The site on large ribosomal subunit protein uL18 poses a mixed chemical problem: a binder must cover exposed aromatic and aliphatic side chains on a set of strands while accommodating the polar and basic groups around them. The binder here is a nanobody, numbered sequentially rather than by an antibody scheme. All structures and binding outcomes are computed, not measured.

Target sequence: MITKVDRNAVRKKRHARIRKKIFGTTERPRLSVFRSNKHIYAQIIDDTKSATIVSASTLDKEFGLDSTNNIEAAKKVGELVAKRALEKGIKQVVFDRGGYLYHGRVKALADAAREAGLEF

Starting nanobody: QVQLVESGGGLVQAGGTLKLSCAASGSISSILASAWYRQAPGKQRELVASIEYDGDTDYADSVKGRFTISKDNAENTLYLRMNSLKPEDTAVYYCKALIRRGLLFYSYWGQGTQVTVSS

Computed backbone of the complex, before any changes:
Amino acid sequence: MITKVDRNAVRKKRHARIRKKIFGTTERPRLSVFRSNKHIYAQIIDDTKSATIVSASTLDKEFGLDSTNNIEAAKKVGELVAKRALEKGIKQVVFDRGGYLYHGRVKALADAAREAGLEF
Amino acid sequence: QVQLVESGGGLVQAGGTLKLSCAASGSISSILASAWYRQAPGKQRELVASIEYDGDTDYADSVKGRFTISKDNAENTLYLRMNSLKPEDTAVYYCKALIRRGLLFYSYWGQGTQVTVSS
Repeated sequence: MITKVDRNAVRKKRHARIRKKIFGTTERPRLSVFRSNKHIYAQIIDDTKSATIVSASTLDKEFGLDSTNNIEAAKKVGELVAKRALEKGIKQVVFDRGGYLYHGRVKALADAAREAGLEF
Repeated sequence: QVQLVESGGGLVQAGGTLKLSCAASGSISSILASAWYRQAPGKQRELVASIEYDGDTDYADSVKGRFTISKDNAENTLYLRMNSLKPEDTAVYYCKALIRRGLLFYSYWGQGTQVTVSS
């Protein structure tokens, strides 16, 4: 069996050389994260149309927590963006960690989005 | 539509100063946050500095004390003043803005401006 073929040397070579530009399609849009000192922002983007499909942030009225820049806030944003995506029929995304390491708030957001039903 | 255009890049000697600008045009209602990123050849893009709508700033450890992010709300322009430049600061610099439009917000990126620091 050649399951290594889907991770095949061709894609791995491209990945290593071009320093990865993650691209979201209409069928599998891109879940993108930006965080600042005060706030956490998430978007689901169709890159073929340069359009945001849904978004969520610690600025939303539905956010509802006192703190806006910790692990719990990141989880809530991940939950919100995932719920909004699912309401629009989007179940599969590609995750873009936005130049951040995959841990802490970024990981918490991603984990919560998965728990809410997004696949990635 | 919103367009971001960077300028101010170029060749500079180590220890020098450079000021980058990012002009935003188009249908701009509310900018939630703006940032500068950079990408050196063969490396991952990294966040350099960010500024919130209320002026609160943040910097990568590698540039603290040397770089200053600022904005001019009247001209919808983002700036990065880079002092004490080092060869490792050589990269393409990109601006990014998060702009609210209705119930959504959108990310916009510039095309990039090259900064080269010679030793």

In the starting model, CDR1 and CDR2 meet target F34 and Y41, CDR2 also reaches the target's S36–K38 loop, and CDR3 lies along target Q43 and A51–S57. Each step modifies the incumbent, the best design so far.

## Step 1: G55D + D58Q + F105L

G55 has no steady contact, D58 touches target N37, and F105 covers target Y41–Q43 and S55–S57. Predicted binding is worse than the incumbent's. The variant has no reliable pose, leaving the cause unresolved.

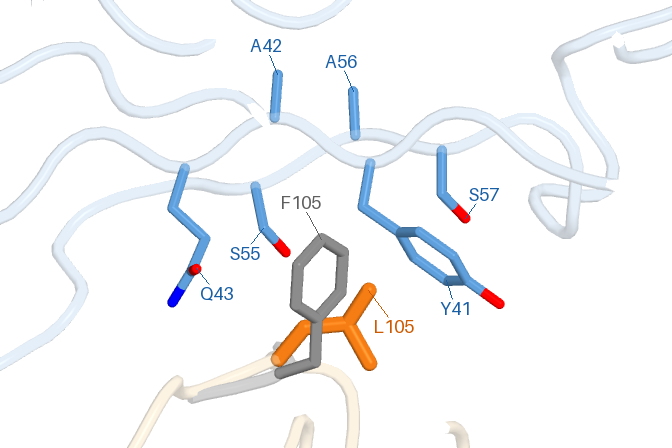
F105L overlaid on the earlier pose near target Y41, Q43 and S57, with the old side chain gray, the new one orange and the target blue. These views use one predicted model apiece and draw its polar contacts as dashes; some don't hold up in repeat predictions, and the text doesn't count them.

## Step 2: E52H + D54L + L104G

E52 hydrogen-bonds to target S36 and Y41, D54 forms a salt bridge with target K38, and L104 touches target V54. Relative to the incumbent, modelled binding deteriorates. No dependable complex emerges; removing both acids beside a basic loop may contribute, as may the flexibility of glycine.

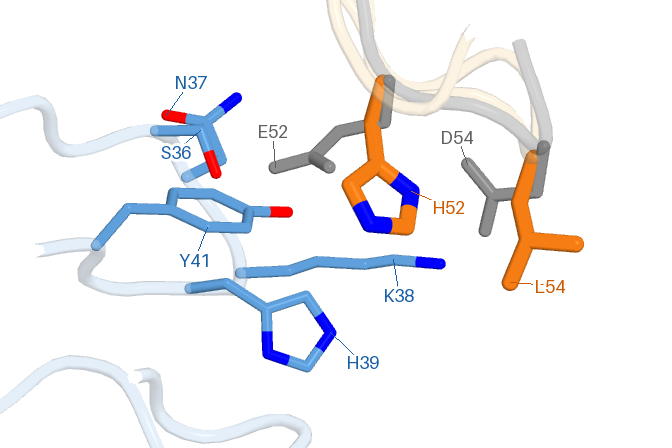
E52H + D54L overlaid on the earlier pose near target S36, K38 and Y41.

## Step 3: L98F + F105T + S107D

L98 rests against target F34 and Y41, F105 also meets Y41, and S107 hydrogen-bonds to target Q43. The variant is expected to grip more loosely than the incumbent. Its placement is uncertain, possibly because the nonpolar cover over Y41 is reshaped from both sides.

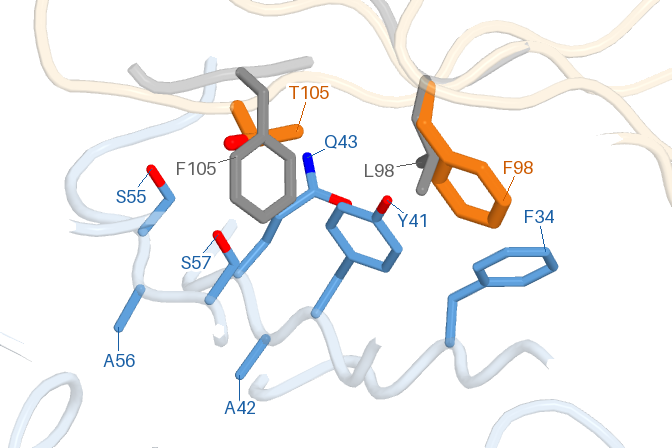
F105T + L98F overlaid on the earlier pose near target F34, Y41 and Q43.

## Step 4: A33V + D54E + Y106W

A33 touches target F34, D54 pairs with target K38, and Y106 lies against target A51 and T52. With these substitutions, predicted binding improves, and the variant becomes the incumbent.

V33 reaches both F34 and Y41 of the target, and framework L47 gains contact with F34. W106 keeps the tyrosine's partners, while E54 loses the salt bridge. Fuller coverage of the aromatic patch is a plausible reason, though no substitution is isolated.

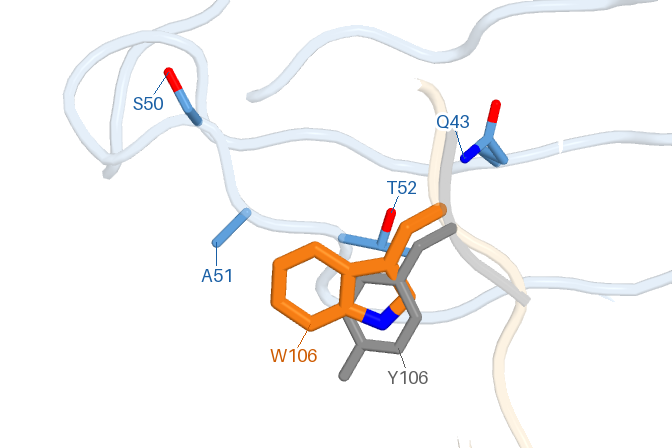
Y106W near target A51 and T52.

## Step 5: D58Q + L103E + F105L

D58 touches target N37, L103 grazes target S55, and F105 spans target Y41–Q43 and S55–S57. Predicted binding is far better than the incumbent's, and all three substitutions are carried forward.

Q58 hydrogen-bonds to the backbone of target R35, and E103 remains peripheral. L105 covers less surface but keeps target Y41, Q43 and S55, along with backbone hydrogen bonds to target Q43, T52 and S55. Binder Y53 now meets target L59. The new bond from Q58 may help, but D58Q + F105L also appears in step 1, so its effect evidently depends on the surrounding sequence.

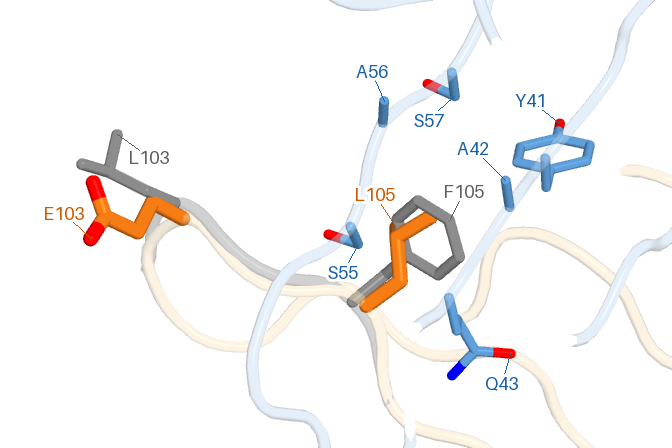
F105L + L103E near target Y41, Q43 and S55.

## Step 6: E52T + L104V + L105W

E52 bonds to target S36 and Y41, L104 touches target T52 and V54, and L105 sits against target Y41, Q43 and S55. Modelled binding deteriorates sharply, and no credible pose remains. Tryptophan may be too bulky where the CDR3 backbone runs close to the target.

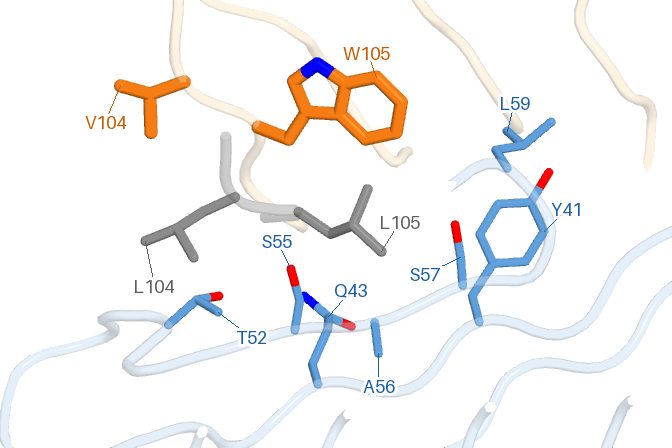
L105W + L104V overlaid on the earlier pose near target Y41, Q43 and T52.

## Step 7: V33Y + E54D + L104F

V33 contacts target F34 and Y41, E54 skims target K38 and H39, and L104 meets target T52 and V54. The expected grip is far looser than the incumbent's. The pose is unresolved; aromatic rings may crowd spaces that smaller aliphatic groups fill.

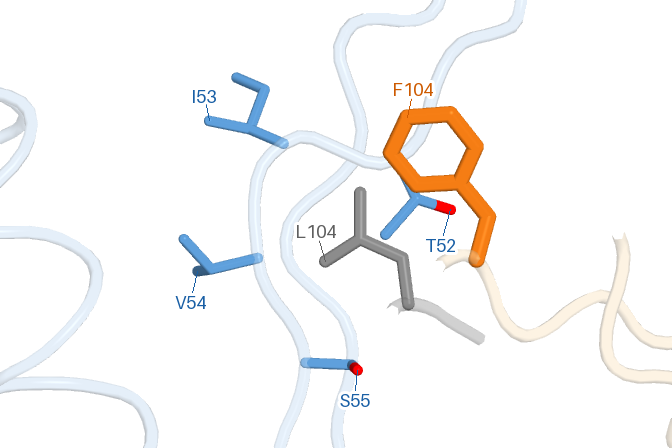
L104F near target T52–S55.

## Step 8: L98I + L104I + S107F

L98 touches target Y41, L104 touches target T52 and V54, and S107 bonds to target Q43. Predicted binding declines steeply, with no trustworthy complex. Phenylalanine cannot supply the serine's hydrogen bond, and isoleucine's branching near the backbone may also alter the fit.

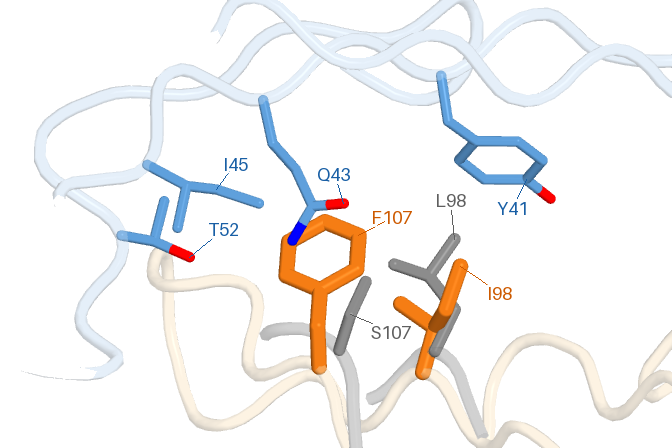
S107F + L98I overlaid on the earlier pose near target Y41 and Q43.

## Step 9: S50L + T57A + L98S

Binder S50 contacts target F34, T57 makes a backbone hydrogen bond with target N37, and L98 meets target Y41. Computed binding is far worse than the incumbent's. The binder cannot be placed reliably, perhaps because serine leaves Y41 less covered while leucine crowds F34.

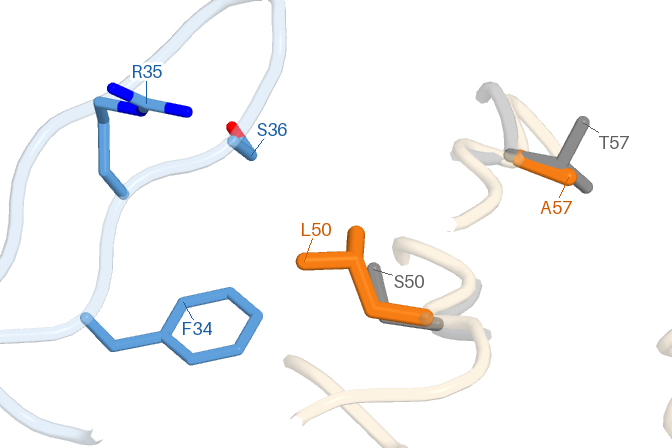
S50L + T57A overlaid on the earlier pose near target F34–S36.

## Step 10: E54N + L105S + W106N

E54 is marginal to the interface, L105 contacts target Y41, Q43 and S55, and W106 lies on target A51. Modelled binding deteriorates markedly, without a settled pose. Small polar residues probably strip too much nonpolar surface from CDR3.

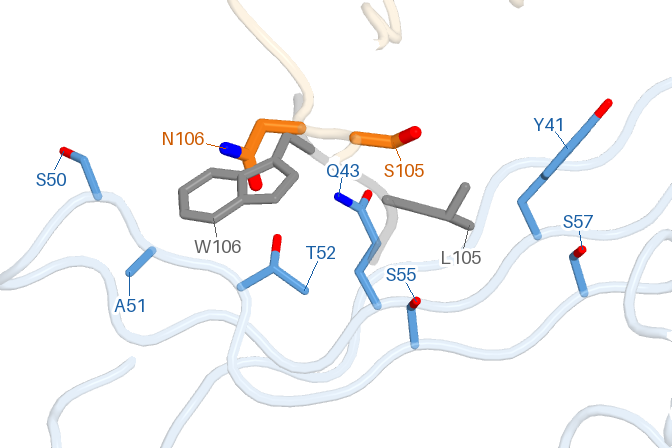
L105S + W106N overlaid on the earlier pose near target Y41, Q43 and A51.

## Step 11: Y53F + T57S + L104V

Y53 touches target L59, T57 bonds to target N37, and L104 meets target T52 and V54. The variant is expected to grip about as tightly as the incumbent, which stays.

F53 keeps L59 and adds target H39, S57 only brushes N37, and V104 retains T52 alone. These conservative changes seem tolerated, or their gains and losses cancel.

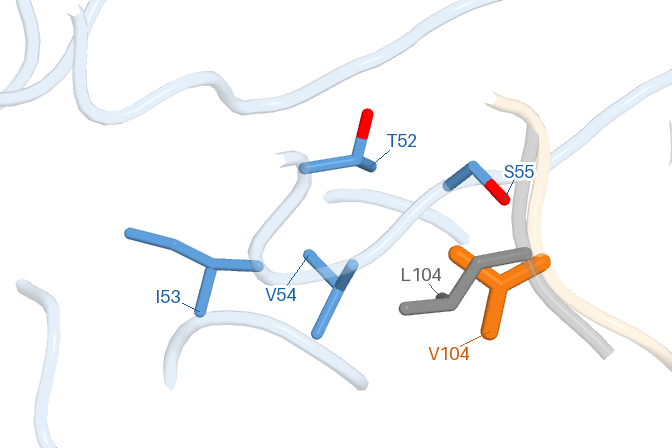
L104V near target T52 and V54.

## Step 12: V33K + T57L + E103Y

V33 sits against target F34 and Y41, T57 bonds to target N37, and E103 grazes target S55. Predicted binding declines heavily, and the pose becomes uncertain. Burying a charged lysine against the aromatic patch is one likely cost.

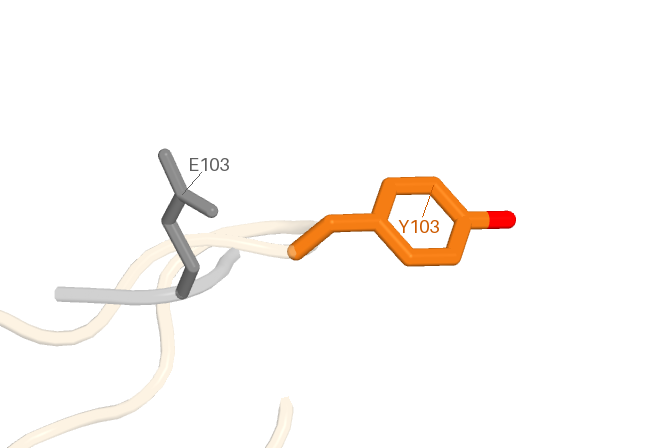
E103Y overlaid on the earlier pose, with no target residue close enough to be drawn.

## Step 13: D56Y + W106T + S107Y

D56 touches target K38, W106 touches target A51, and S107 bonds to target Q43. Computed binding is far worse than the incumbent's. No convincing complex forms; threonine offers less surface than tryptophan, and tyrosine may not fit beside Q43.

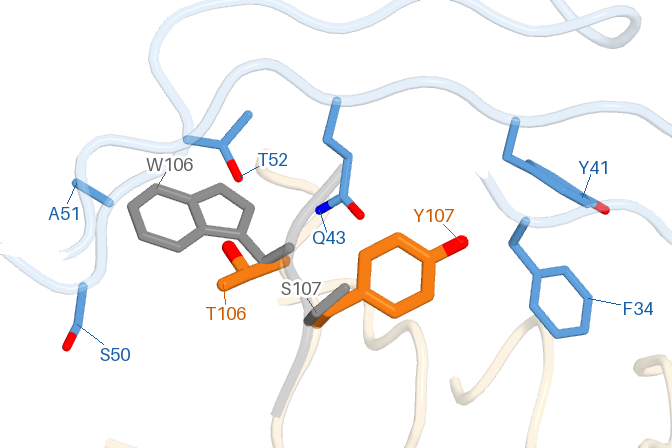
S107Y + W106T overlaid on the earlier pose near target Q43, A51 and T52.

## Step 14: Y53Q + E54D + L105I

Y53 contacts target L59, E54 skims target K38 and H39, and L105 meets target Y41, Q43 and S55. Modelled binding is essentially unchanged, and the incumbent stays.

I105 reproduces the leucine's contacts, D54 forms a salt bridge with K38, and Q53 makes no lasting contact. Isoleucine apparently suits position 105, while the salt bridge brings no net gain in this combination.

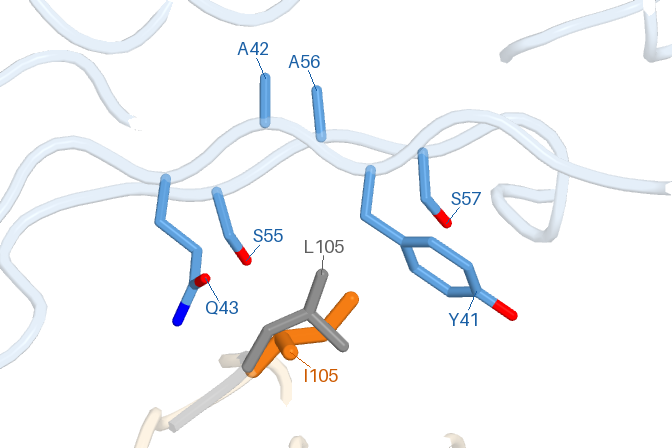
L105I near target Y41, Q43 and S55.

## Step 15: S50A + L98F + L104V

Binder S50 touches target F34, L98 touches target Y41, and L104 touches target T52 and V54. The predicted grip is far looser than the incumbent's, with no reliable placement. Since L104V is tolerated in step 11, suspicion falls on the lost hydroxyl at 50 or the added ring at 98.

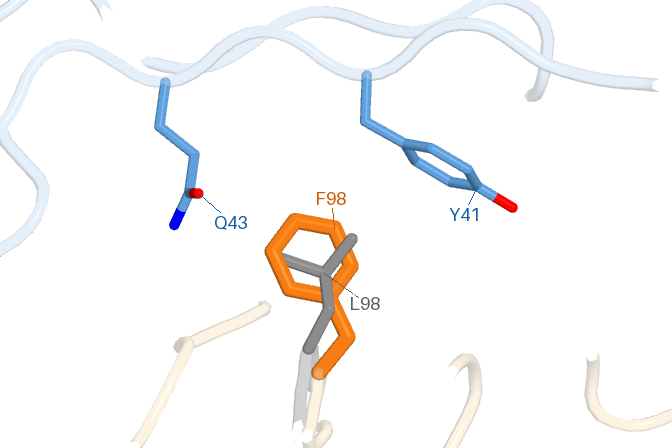
L98F overlaid on the earlier pose near target Y41 and Q43.

## Step 16: L32M + S50Y + L104Y

L32 lies against target Y41 and L59, binder S50 against target F34, and L104 against target T52 and V54. Predicted binding declines sharply, and the pose is doubtful. The tyrosines may need more room than these positions offer.

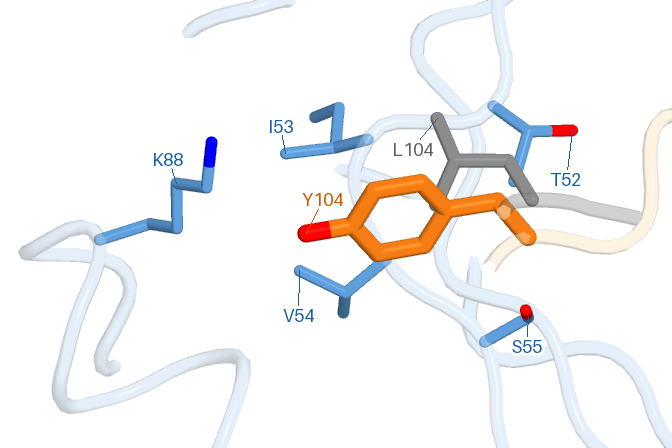
L104Y near target T52–S55 and K88.

## Step 17: L32F + L104V + L105M

L32 and L105 both contact target Y41, and L104 contacts target T52 and V54. Modelled binding is far worse than the incumbent's, without a dependable pose. All three positions stay hydrophobic, which suggests that shape matters around Y41.

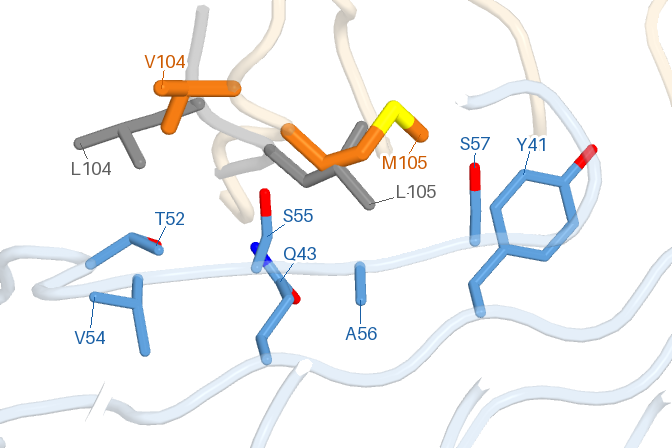
L105M + L104V near target Y41, Q43 and V54.

## Step 18: S30G + E52D + G55D

S30 and G55 have no steady contacts, while E52 bonds to target S36 and Y41. Relative to the incumbent, predicted binding improves, and the substitutions are kept.

None of the new residues holds a steady contact. Framework Q39 now hydrogen-bonds to the backbone of target R19, although framework R45 comes close to that like charge. Binder D56 shifts from target K38 to N37, and Y53 leaves target L59. A small repositioning or added negative charge near the basic loop may help, but the contacts do not clearly explain the gain.

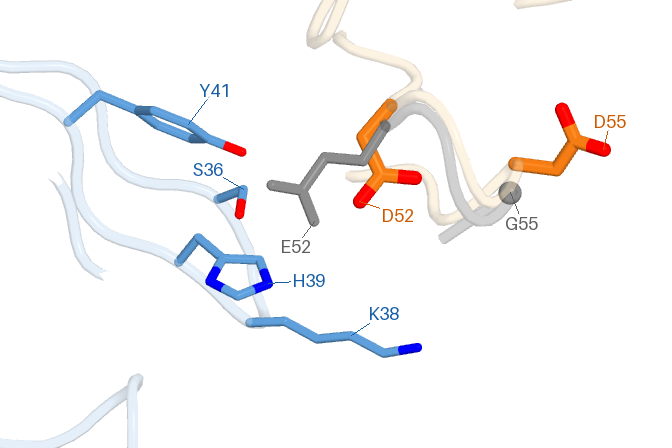
E52D + G55D near target S36, K38 and Y41.

## Step 19: D56L + L105F + S107D

D56 hydrogen-bonds to target N37, L105 contacts target Y41, Q43 and S55, and S107 bonds to Q43. The variant is expected to grip more loosely than the incumbent, which stays.

L56 touches target N37 and K38 without the hydrogen bond, and D107 only brushes target Q43 and I45. F105 adds target S57, but that probably fails to offset the lost polar bonds.

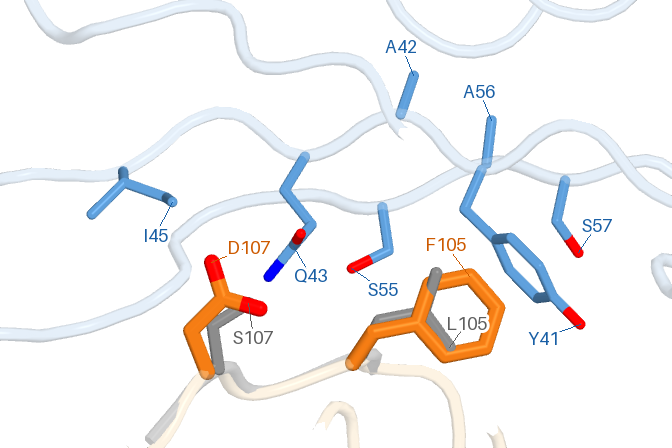
L105F + S107D near target Y41, Q43, I45 and S57.

## Final design

The best design is that of step 18, carrying S30G + A33V + E52D + D54E + G55D + D58Q + L103E + F105L + Y106W. It is predicted to bind far better than the starting nanobody, with a confidently modelled interface.

Final nanobody: QVQLVESGGGLVQAGGTLKLSCAASGSISGILVSAWYRQAPGKQRELVASIDYEDDTQYADSVKGRFTISKDNAENTLYLRMNSLKPEDTAVYYCKALIRRGELLWSYWGQGTQVTVSS

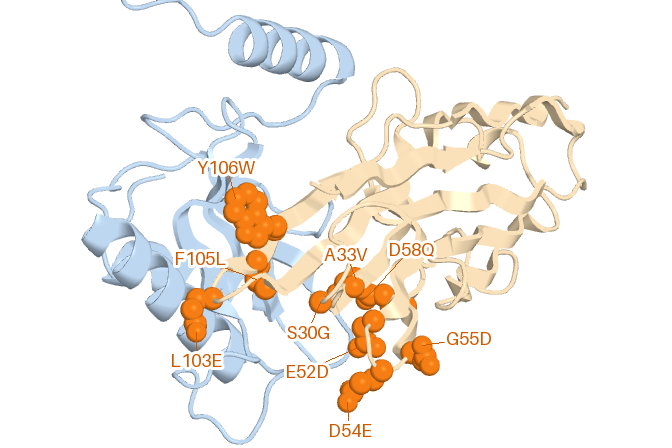
The whole final complex, with the target pale blue, the binder pale orange and side chains that differ from the start as orange spheres.

## What the target favors

The predictions favor moderately sized aliphatic side chains over target F34 and Y41, supplied by binder L32, V33, L47 and L98. Along the target's strands, they favor leucine or isoleucine at binder position 105, whose backbone bonds to target Q43, T52 and S55. Leucine or valine suits 104, a large aromatic at 106 covers target A51, and serine at 107 bonds to target Q43.

The target's R35–K38 segment is best matched by a polar, acidic CDR2. In the final model Q58 bonds to the R35 backbone, D56 and T57 bond to N37, and E54 pairs with K38, though that salt bridge comes and goes between designs. Framework Q39 adds a bond to target R19.

The predictions disfavor tyrosine or lysine at binder position 33, aromatics at 104, small polar residues at 105 or 106, and every tested replacement of L32, S50, L98 or S107. Because substitutions always come in groups, these are patterns across variants rather than isolated effects.